# Sidechain by sidechain: a minibinder for ribosomal protein uL18

Our target was large ribosomal subunit protein uL18 from Blochmanniella pennsylvanica: MNKKDARIKRAVKTRKKLYKLDAIRLVIHRTCRHIYAQIIAKDNSNVLVAASTTEKLISSQLTTTSNKKAAAIVGKIIAERAIKKGIINVSFDRSGFKYHGRVKMLADRARQTGLSF

Our starting point was this 69-residue minibinder: MQERKEAIERDIRAIRRFKRELERQLAFSEAKFAALGDPDVEEVVRLLRIRLRDLRRELAINLALLAAQ

Modelled complex:
């Protein structure tokens, strides 16, 4: 492998490392009653954007705050709020939940609204 | 009966882990709001407080279910 190929490989590896260190995460949590979404900076303590079914704007559109429809609305709102702050690229962190049902619905709607992950 | 007890115990452990994480995030966001006065940070603090209250309620429910086993 020549020097050109080795340099390109190092540049790709370095960019991947920086991306992981700088990753802003979309994290979801759910309880029996509500669905929560947060966009968290790489330090894991700094919540930049939040949305949940506890908000009147969101809960007034729903008869139940813990179903797939509620998850979709939360996904739309978290994405809209993130985009207004210039946050488009995130890493999705399903917090150990399987990628189906409410988790999938939230993620699909967030992507449809404009988040990249 | 033992399977139900184990499921409740797993849920309690998960809830406690999320609660600790949420308490750290709330403390960080409260300090950030106190320093900056940013309305967007204030809204985050409000939402985190509501979420923590809901999680505490869910923990209490699961502890009661465990005690009934």
């Amino acid at each position: 492998m020549n020097k050109k190929d080795a340099r390109i490989k190092r540049a790709v590896k370095t960019r991947k490392k920086l991306y992981k260190l700088d990753a802003i995460r979309l994290v979801i949590h759910r309880t029996c009653r509500h669905i929560y979404a947060q966009i968290i900076a790489k330090d894991n303590s700094n919540v930049l954007v939040a949305a949940s079914t506890t908000e009147k704007l969101i809960s007034s559109q729903l008869t139940t705050t813990s179903n797939k429809k509620a998850a979709a609305i939360v996904g739309k709102i978290i994405a809209e709020r993130a985009i207004k702050k210039g946050i488009i690229n995130v890493s999705f962190d399903r917090s150990g939940f399987k990628y189906h049902g409410r988790v999938k619905m939230l993620a699909d709607r967030a992507r449809q609204t404009g988040l990249s992950f | 009966m033992q399977e139900r007890k184990e499921a409740i115990e797993r849920d309690i452990r998960a809830i406690r882990r999320f609660k600790r994480e949420l308490e750290r995030q709330l403390a960080f966001s409260e300090a950030k709001f106190a320093a900056l006065g940013d309305p967007d940070v204030e809204e985050v603090v409000r939402l985190l407080r509501i979420r923590l209250r809901d999680l505490r309620r869910e923990l209490a429910i699961n502890l009661a279910l465990l005690a009934a086993q």

Let us begin with the site. The target's strands presented H29, Y36, Q38 and A50. Loops supplied T31, C32, R33 and H34 in one stretch, S45, N46 and V47 in another, and T54 and E55 in a third, while a helix contributed K85. The binder laid two helices across this surface.

None of these binders was ever made or assayed, so every structure and outcome here was computed. Each mutant was built from, and compared with, the best design up to that point, which we will call the working design.

## 1. R46E+E58I

If the binder took on R46E+E58I, its engagement with the target was predicted to be severely impaired. Both positions lay on the binder's second helix, where R46 only grazed target E55 and E58 rested against target T31. The mutant could not be placed reliably. An acid near E55 may have been repelled, or isoleucine may have suited the polar T31 poorly, but we cannot separate the two. We kept the starting design.

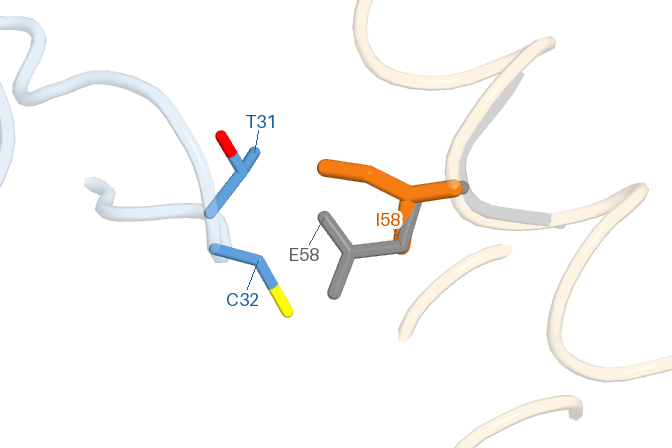
E58I near target T31 and C32, overlaid on the earlier pose, with the old side chain gray, the new one orange and target residues blue. These views use one predicted model apiece and draw its polar contacts as dashes; some don't hold up in repeat predictions, and the text doesn't count them.

## 2. F28W

In the event of F28W, affinity was expected to decrease. F28, on the binder's first helix, lay against target S45 and N46, and with tryptophan no dependable binding arrangement emerged. The side chain was still aromatic, so the loop perhaps required the particular size and shape of a phenyl ring. F28 stayed.

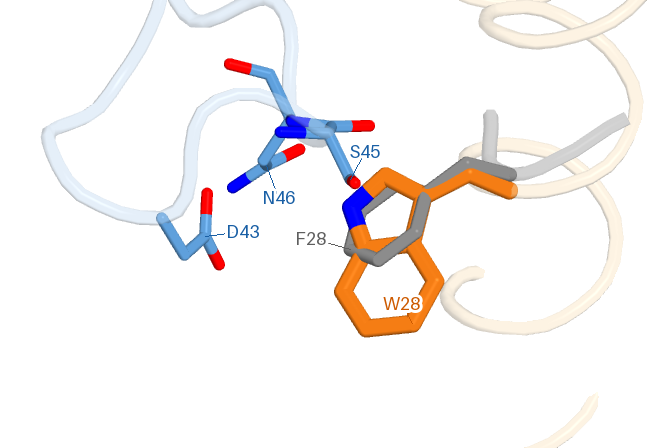
F28W beside target D43, S45 and N46.

## 3. F18Q+R57E

Here was the call for F18Q+R57E: predicted binding was up. On the first helix, F18 had leaned on target H29 and F97, whereas glutamine only brushed H29. On the second, R57 had held a positive charge beside target R33, and glutamate turned that repulsion into a salt bridge. The charge reversal was the more natural explanation, although this mutant did not isolate it. Both replacements entered the working design.

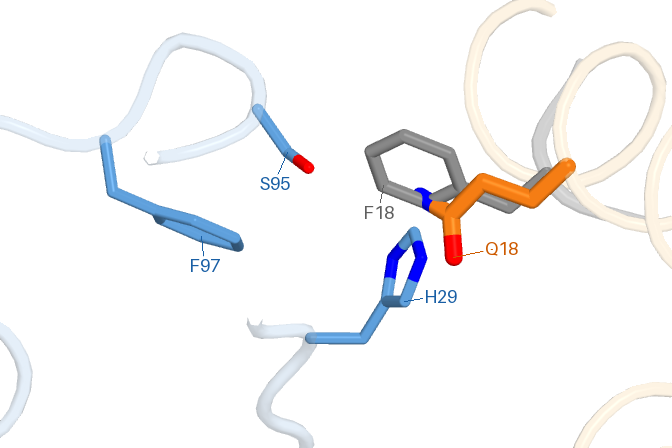
F18Q with target H29, S95 and F97.

## 4. F28V

Per the model, binding after F28V moved sharply downward relative to the working design. The binder gave up its ring against target S45 and N46, and its position became uncertain. Valine is short, branched and less comfortable in a helix, so it probably could not cover the loop as phenylalanine had. The replacement was dropped.

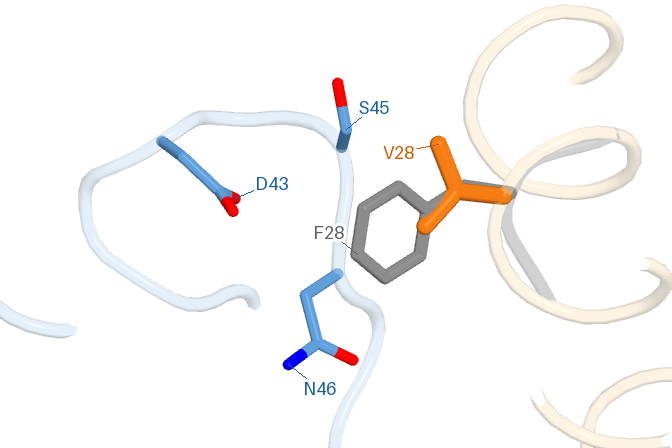
F28V superimposed on the earlier pose, near target D43, S45 and N46.

## 5. D54G

Consider D54G, which greatly worsened predicted binding. D54, on the second helix, had made a hydrogen bond to target Y36, and the mutant yielded no trustworthy complex. Glycine removes the carboxylate and tends to loosen a helix, and this design apparently had nothing to offset the cost. The working design was unchanged.

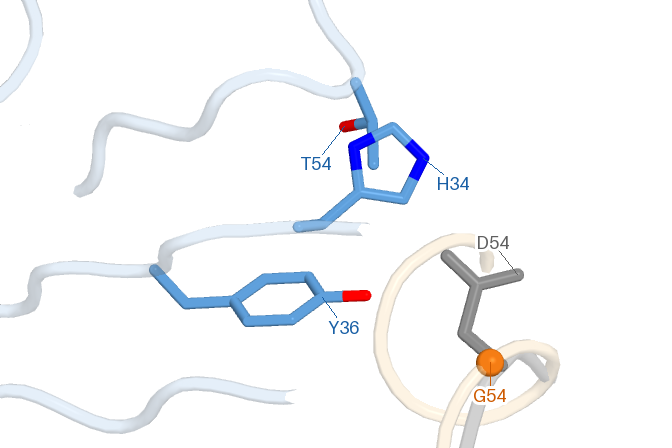
D54G placed on the earlier pose, with target H34, Y36 and T54.

## 6. V44W+I50L

In comparison to the working design, the binder carrying V44W+I50L showed a large loss of computed affinity. Along the second helix, V44 had touched target V47 and I50 had touched target T54. We had no credible structure from which to read new contacts. Tryptophan may have crowded a snug meeting of two valines, though leucine's different branching could also have mattered. Neither was kept.

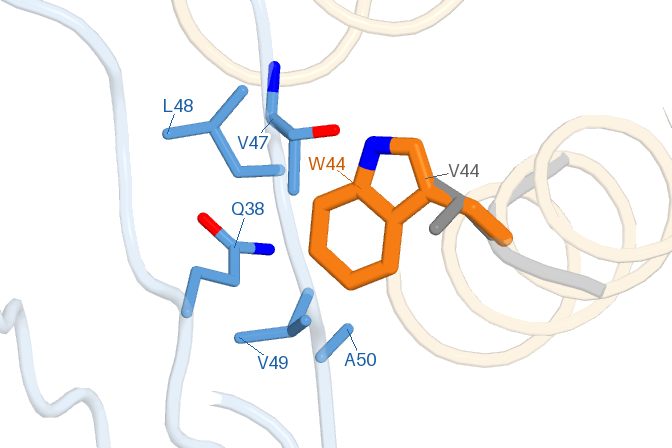
V44W overlaid on the earlier pose, with target Q38 and V47 through A50.

## 7. R51Q

If the binder took on R51Q, its engagement was predicted to be enhanced. In the working design, R51 on the second helix lay against target H29 and Y36. Glutamine kept the Y36 contact and formed a hydrogen bond to target Q38, while binder D54 gained packing and a hydrogen bond with target T31. A shorter, neutral side chain plausibly let this part of the helix settle better onto the strands. We carried R51Q forward.

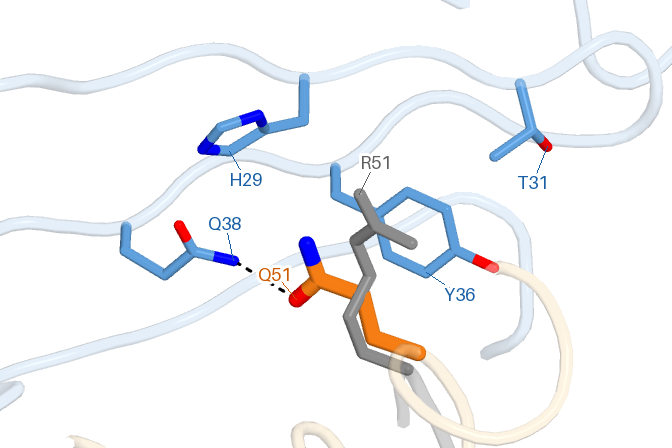
R51Q among target H29, T31, Y36 and Q38.

## 8. V44Y+D54R

With V44Y+D54R, affinity was expected to fall steeply. Binder V44 had met target V47, and binder D54 had hydrogen-bonded to target T31 and Y36. The mutant found no convincing placement. There were two suspects here, a bulky ring at position 44 and a positive charge brought near target R33, and either could have been responsible. Both were set aside.

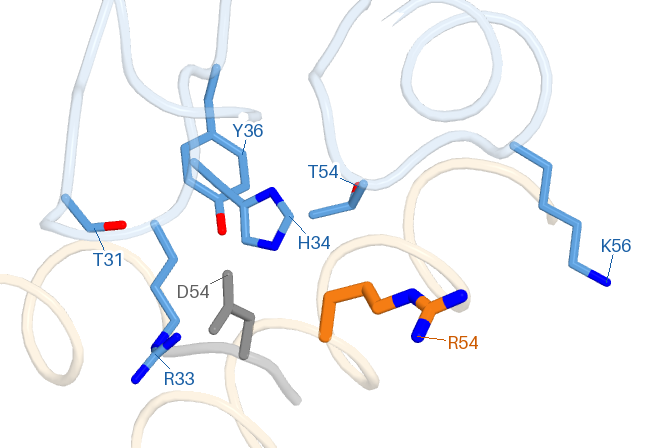
D54R with target T31, R33, H34, Y36, T54 and K56.

## 9. D54E

The call for D54E was that predicted binding was essentially flat. Like aspartate, glutamate contacted and hydrogen-bonded to target T31 and Y36, and its longer reach added a salt bridge to target R33. Notice that the extra interaction brought no clear benefit, which the contacts alone did not explain. The working design retained D54.

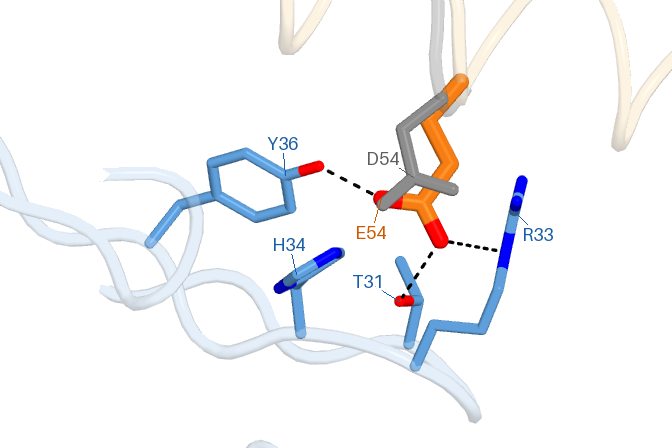
D54E beside target T31, R33, H34 and Y36.

## 10. F28H+Q51M

Per the model, binding after F28H+Q51M moved far below that of the working design. Histidine still sat against target S45 and N46. Methionine touched target H29, Y36 and Q38 but lacked glutamine's hydrogen bond to Q38, which now bonded to binder Q25. So much survived that the contacts hardly accounted for the size of the loss. A smaller, more polar ring at 28 or the missing amide at 51 might have contributed. We kept neither.

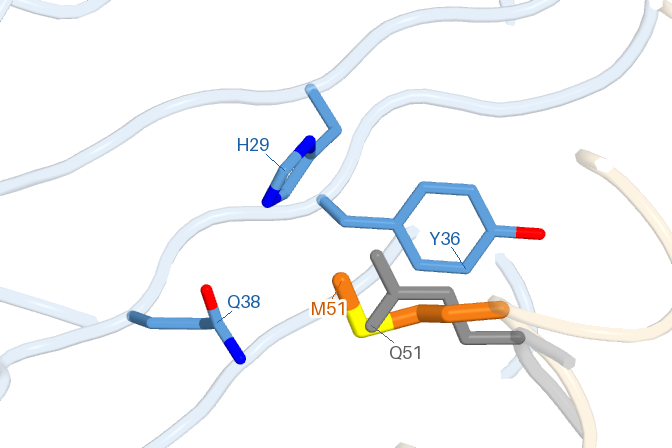
Q51M with target H29, Y36 and Q38.

## 11. Q18S+Q51L

Now consider Q18S+Q51L, which left predicted binding about where it was. Binder Q18 had by now settled against target H29, whereas serine only skimmed H29 and S95. Leucine lay on target H29 and Y36 without the hydrogen bond to Q38. Binder D40 also lost its salt bridge to target K85, and binder L48 its contact with target V47. Nonpolar packing by leucine may have balanced these losses, and the amide at 51 seemed dispensable here. The working design stood.

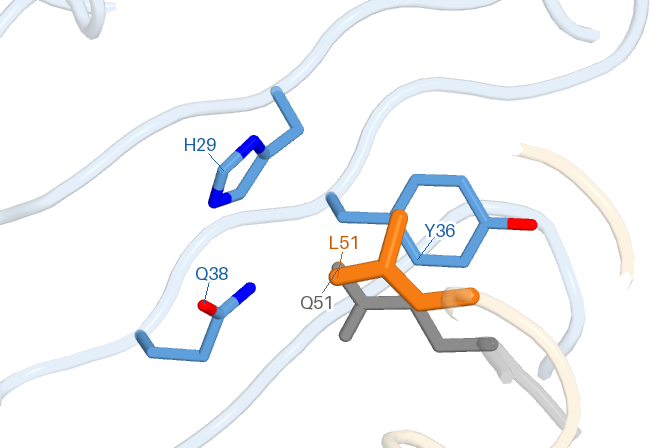
Q51L with target H29, Y36 and Q38.

## 12. D11E+D54G

In comparison to the working design, the binder carrying D11E+D54G showed a gain in modelled affinity. D11, on the first helix, had made no lasting contact, but glutamate reached target T31 and C32 and hydrogen-bonded to the C32 backbone. Glycine at 54 surrendered the bonds to target T31 and Y36, leaving only faint contact with Y36 and T54.

The binder also shifted on the target. Its Q51 gained hydrogen bonds to the backbone of target A37 and A51, along with a contact to S52. Binder D40 lost its salt bridge to target K85, while binder E43 escaped the like charge of target E55.

Recall that D54G alone had fared very badly. Perhaps E11 now supplied another hold on the loop while glycine made room for the shift, though Q51 had also arrived in the meantime. We carried the pair forward together.

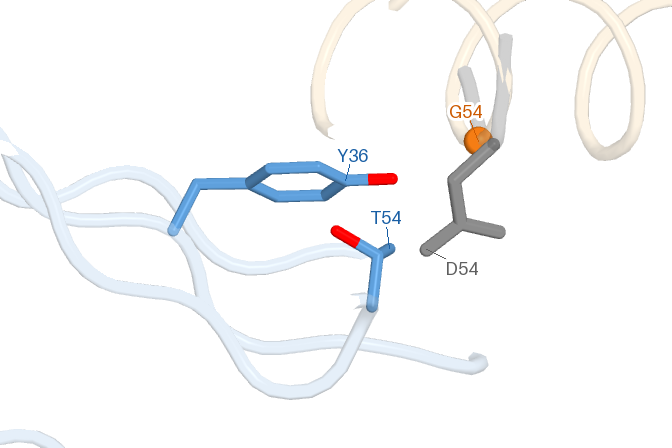
D54G near target Y36 and T54, with the old binder superimposed on the new pose.

## 13. L55R

If the binder took on L55R, its engagement was predicted to be greatly weakened. L55, on the second helix, had rested against target Y36, and with arginine the binding geometry was unresolved. A long, charged side chain was probably a poor substitute for compact nonpolar packing on that ring. L55 remained.

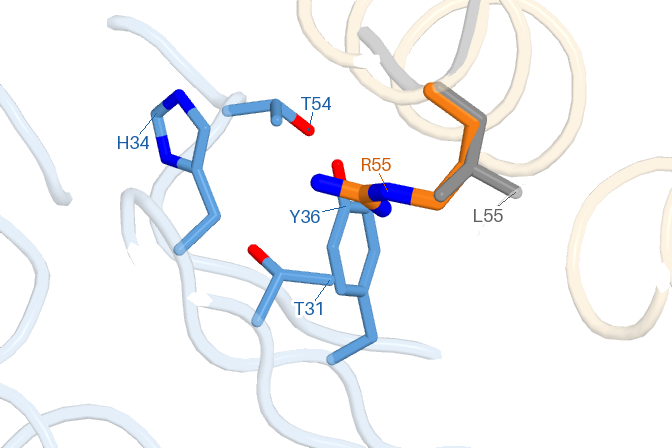
L55R set onto the earlier pose, with target T31, H34, Y36 and T54.

## 14. E11K+F28N

In the event of E11K+F28N, affinity was expected to drop heavily. Binder E11 had held target T31 and C32, binder F28 had covered target S45 and N46, and no reliable complex emerged without them. Lysine cannot accept a backbone hydrogen bond as glutamate can, and asparagine offers no aromatic face, so either loop could have lost its partner. Both replacements were discarded.

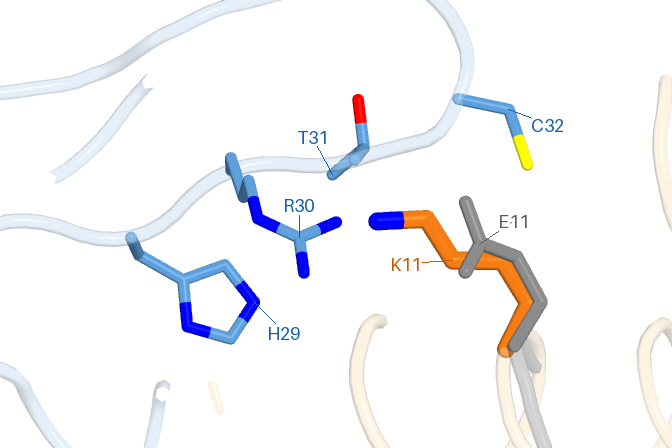
E11K overlaid on the earlier pose, near target H29, R30, T31 and C32.

## 15. Q18F

Here was the call for Q18F: computed binding was up. Glutamine had touched and hydrogen-bonded to target H29, whereas phenylalanine lay against both H29 and Y36. Binder Q25 gained a hydrogen bond to target Q38, while binder R24 and Q51 lost theirs to the backbone of target N44 and A37, respectively. Packing among rings presumably outweighed those losses. This also suggested that R57E had driven the gain from F18Q+R57E, although the pose had since changed. F18 rejoined the working design.

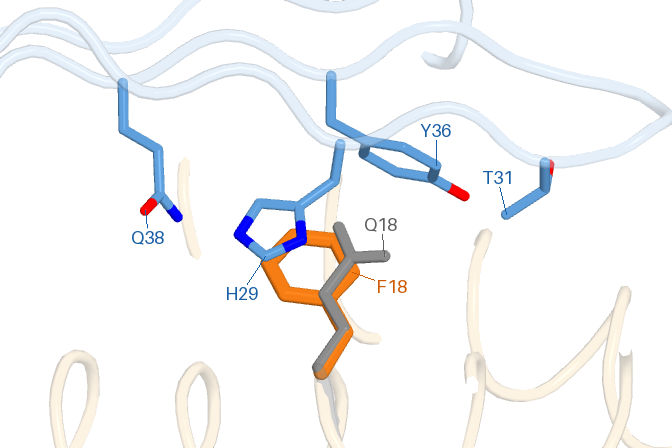
Q18F among target H29, T31, Y36 and Q38.

## 16. L48Y+E58R

Per the model, binding after L48Y+E58R moved steeply downward from the working design. On the second helix, L48 had contacted target V47, while E58 had hydrogen-bonded to target T31 and Y36 and nestled against R33 and H34. The mutant could not be positioned with any certainty. Arginine may have been repelled by R33, and tyrosine may have been too large beside V47. Neither was adopted.

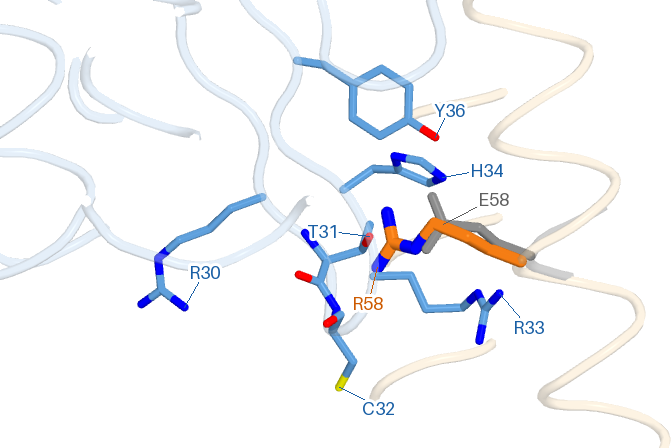
E58R placed on the earlier pose, with target R30 through H34 and Y36.

## What the target asked of a binder

The best design came from mutant 15. It differed from the start by D11E+R51Q+D54G+R57E, had a confidently modelled interface, and was predicted to bind far better.

Here is its sequence: MQERKEAIEREIRAIRRFKRELERQLAFSEAKFAALGDPDVEEVVRLLRIQLRGLREELAINLALLAAQ

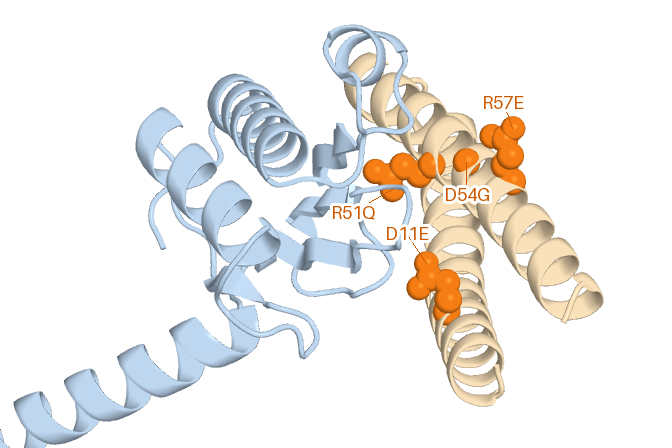
The whole final complex, with the target pale blue, the binder pale orange and the side chains that differ from the start as orange spheres.

So what should we take away? The predictions favored phenylalanine at binder position 18, against target H29 and Y36, and at 28, against target S45 and N46. They favored keeping aliphatic side chains at 44 and 48, against target V47, and at 55, against Y36, although only 55 was changed on its own. At 51, glutamine beat arginine and bonded to the target's strands, while leucine was tolerated in one pairing.

Around the target loop from T31 to H34, the predictions favored acids: binder E11 by the C32 backbone, E58 by T31 and Y36, and probably E57, although its salt bridge to R33 was not among the final contacts. Position 54 accepted either acid, and did well with glycine only alongside E11 and Q51.

The predictions argued against replacing binder F28 or putting arginine at 55. Less directly, since the evidence came from paired replacements, they also argued against large rings facing target V47 and positive charges facing the loop around target R33.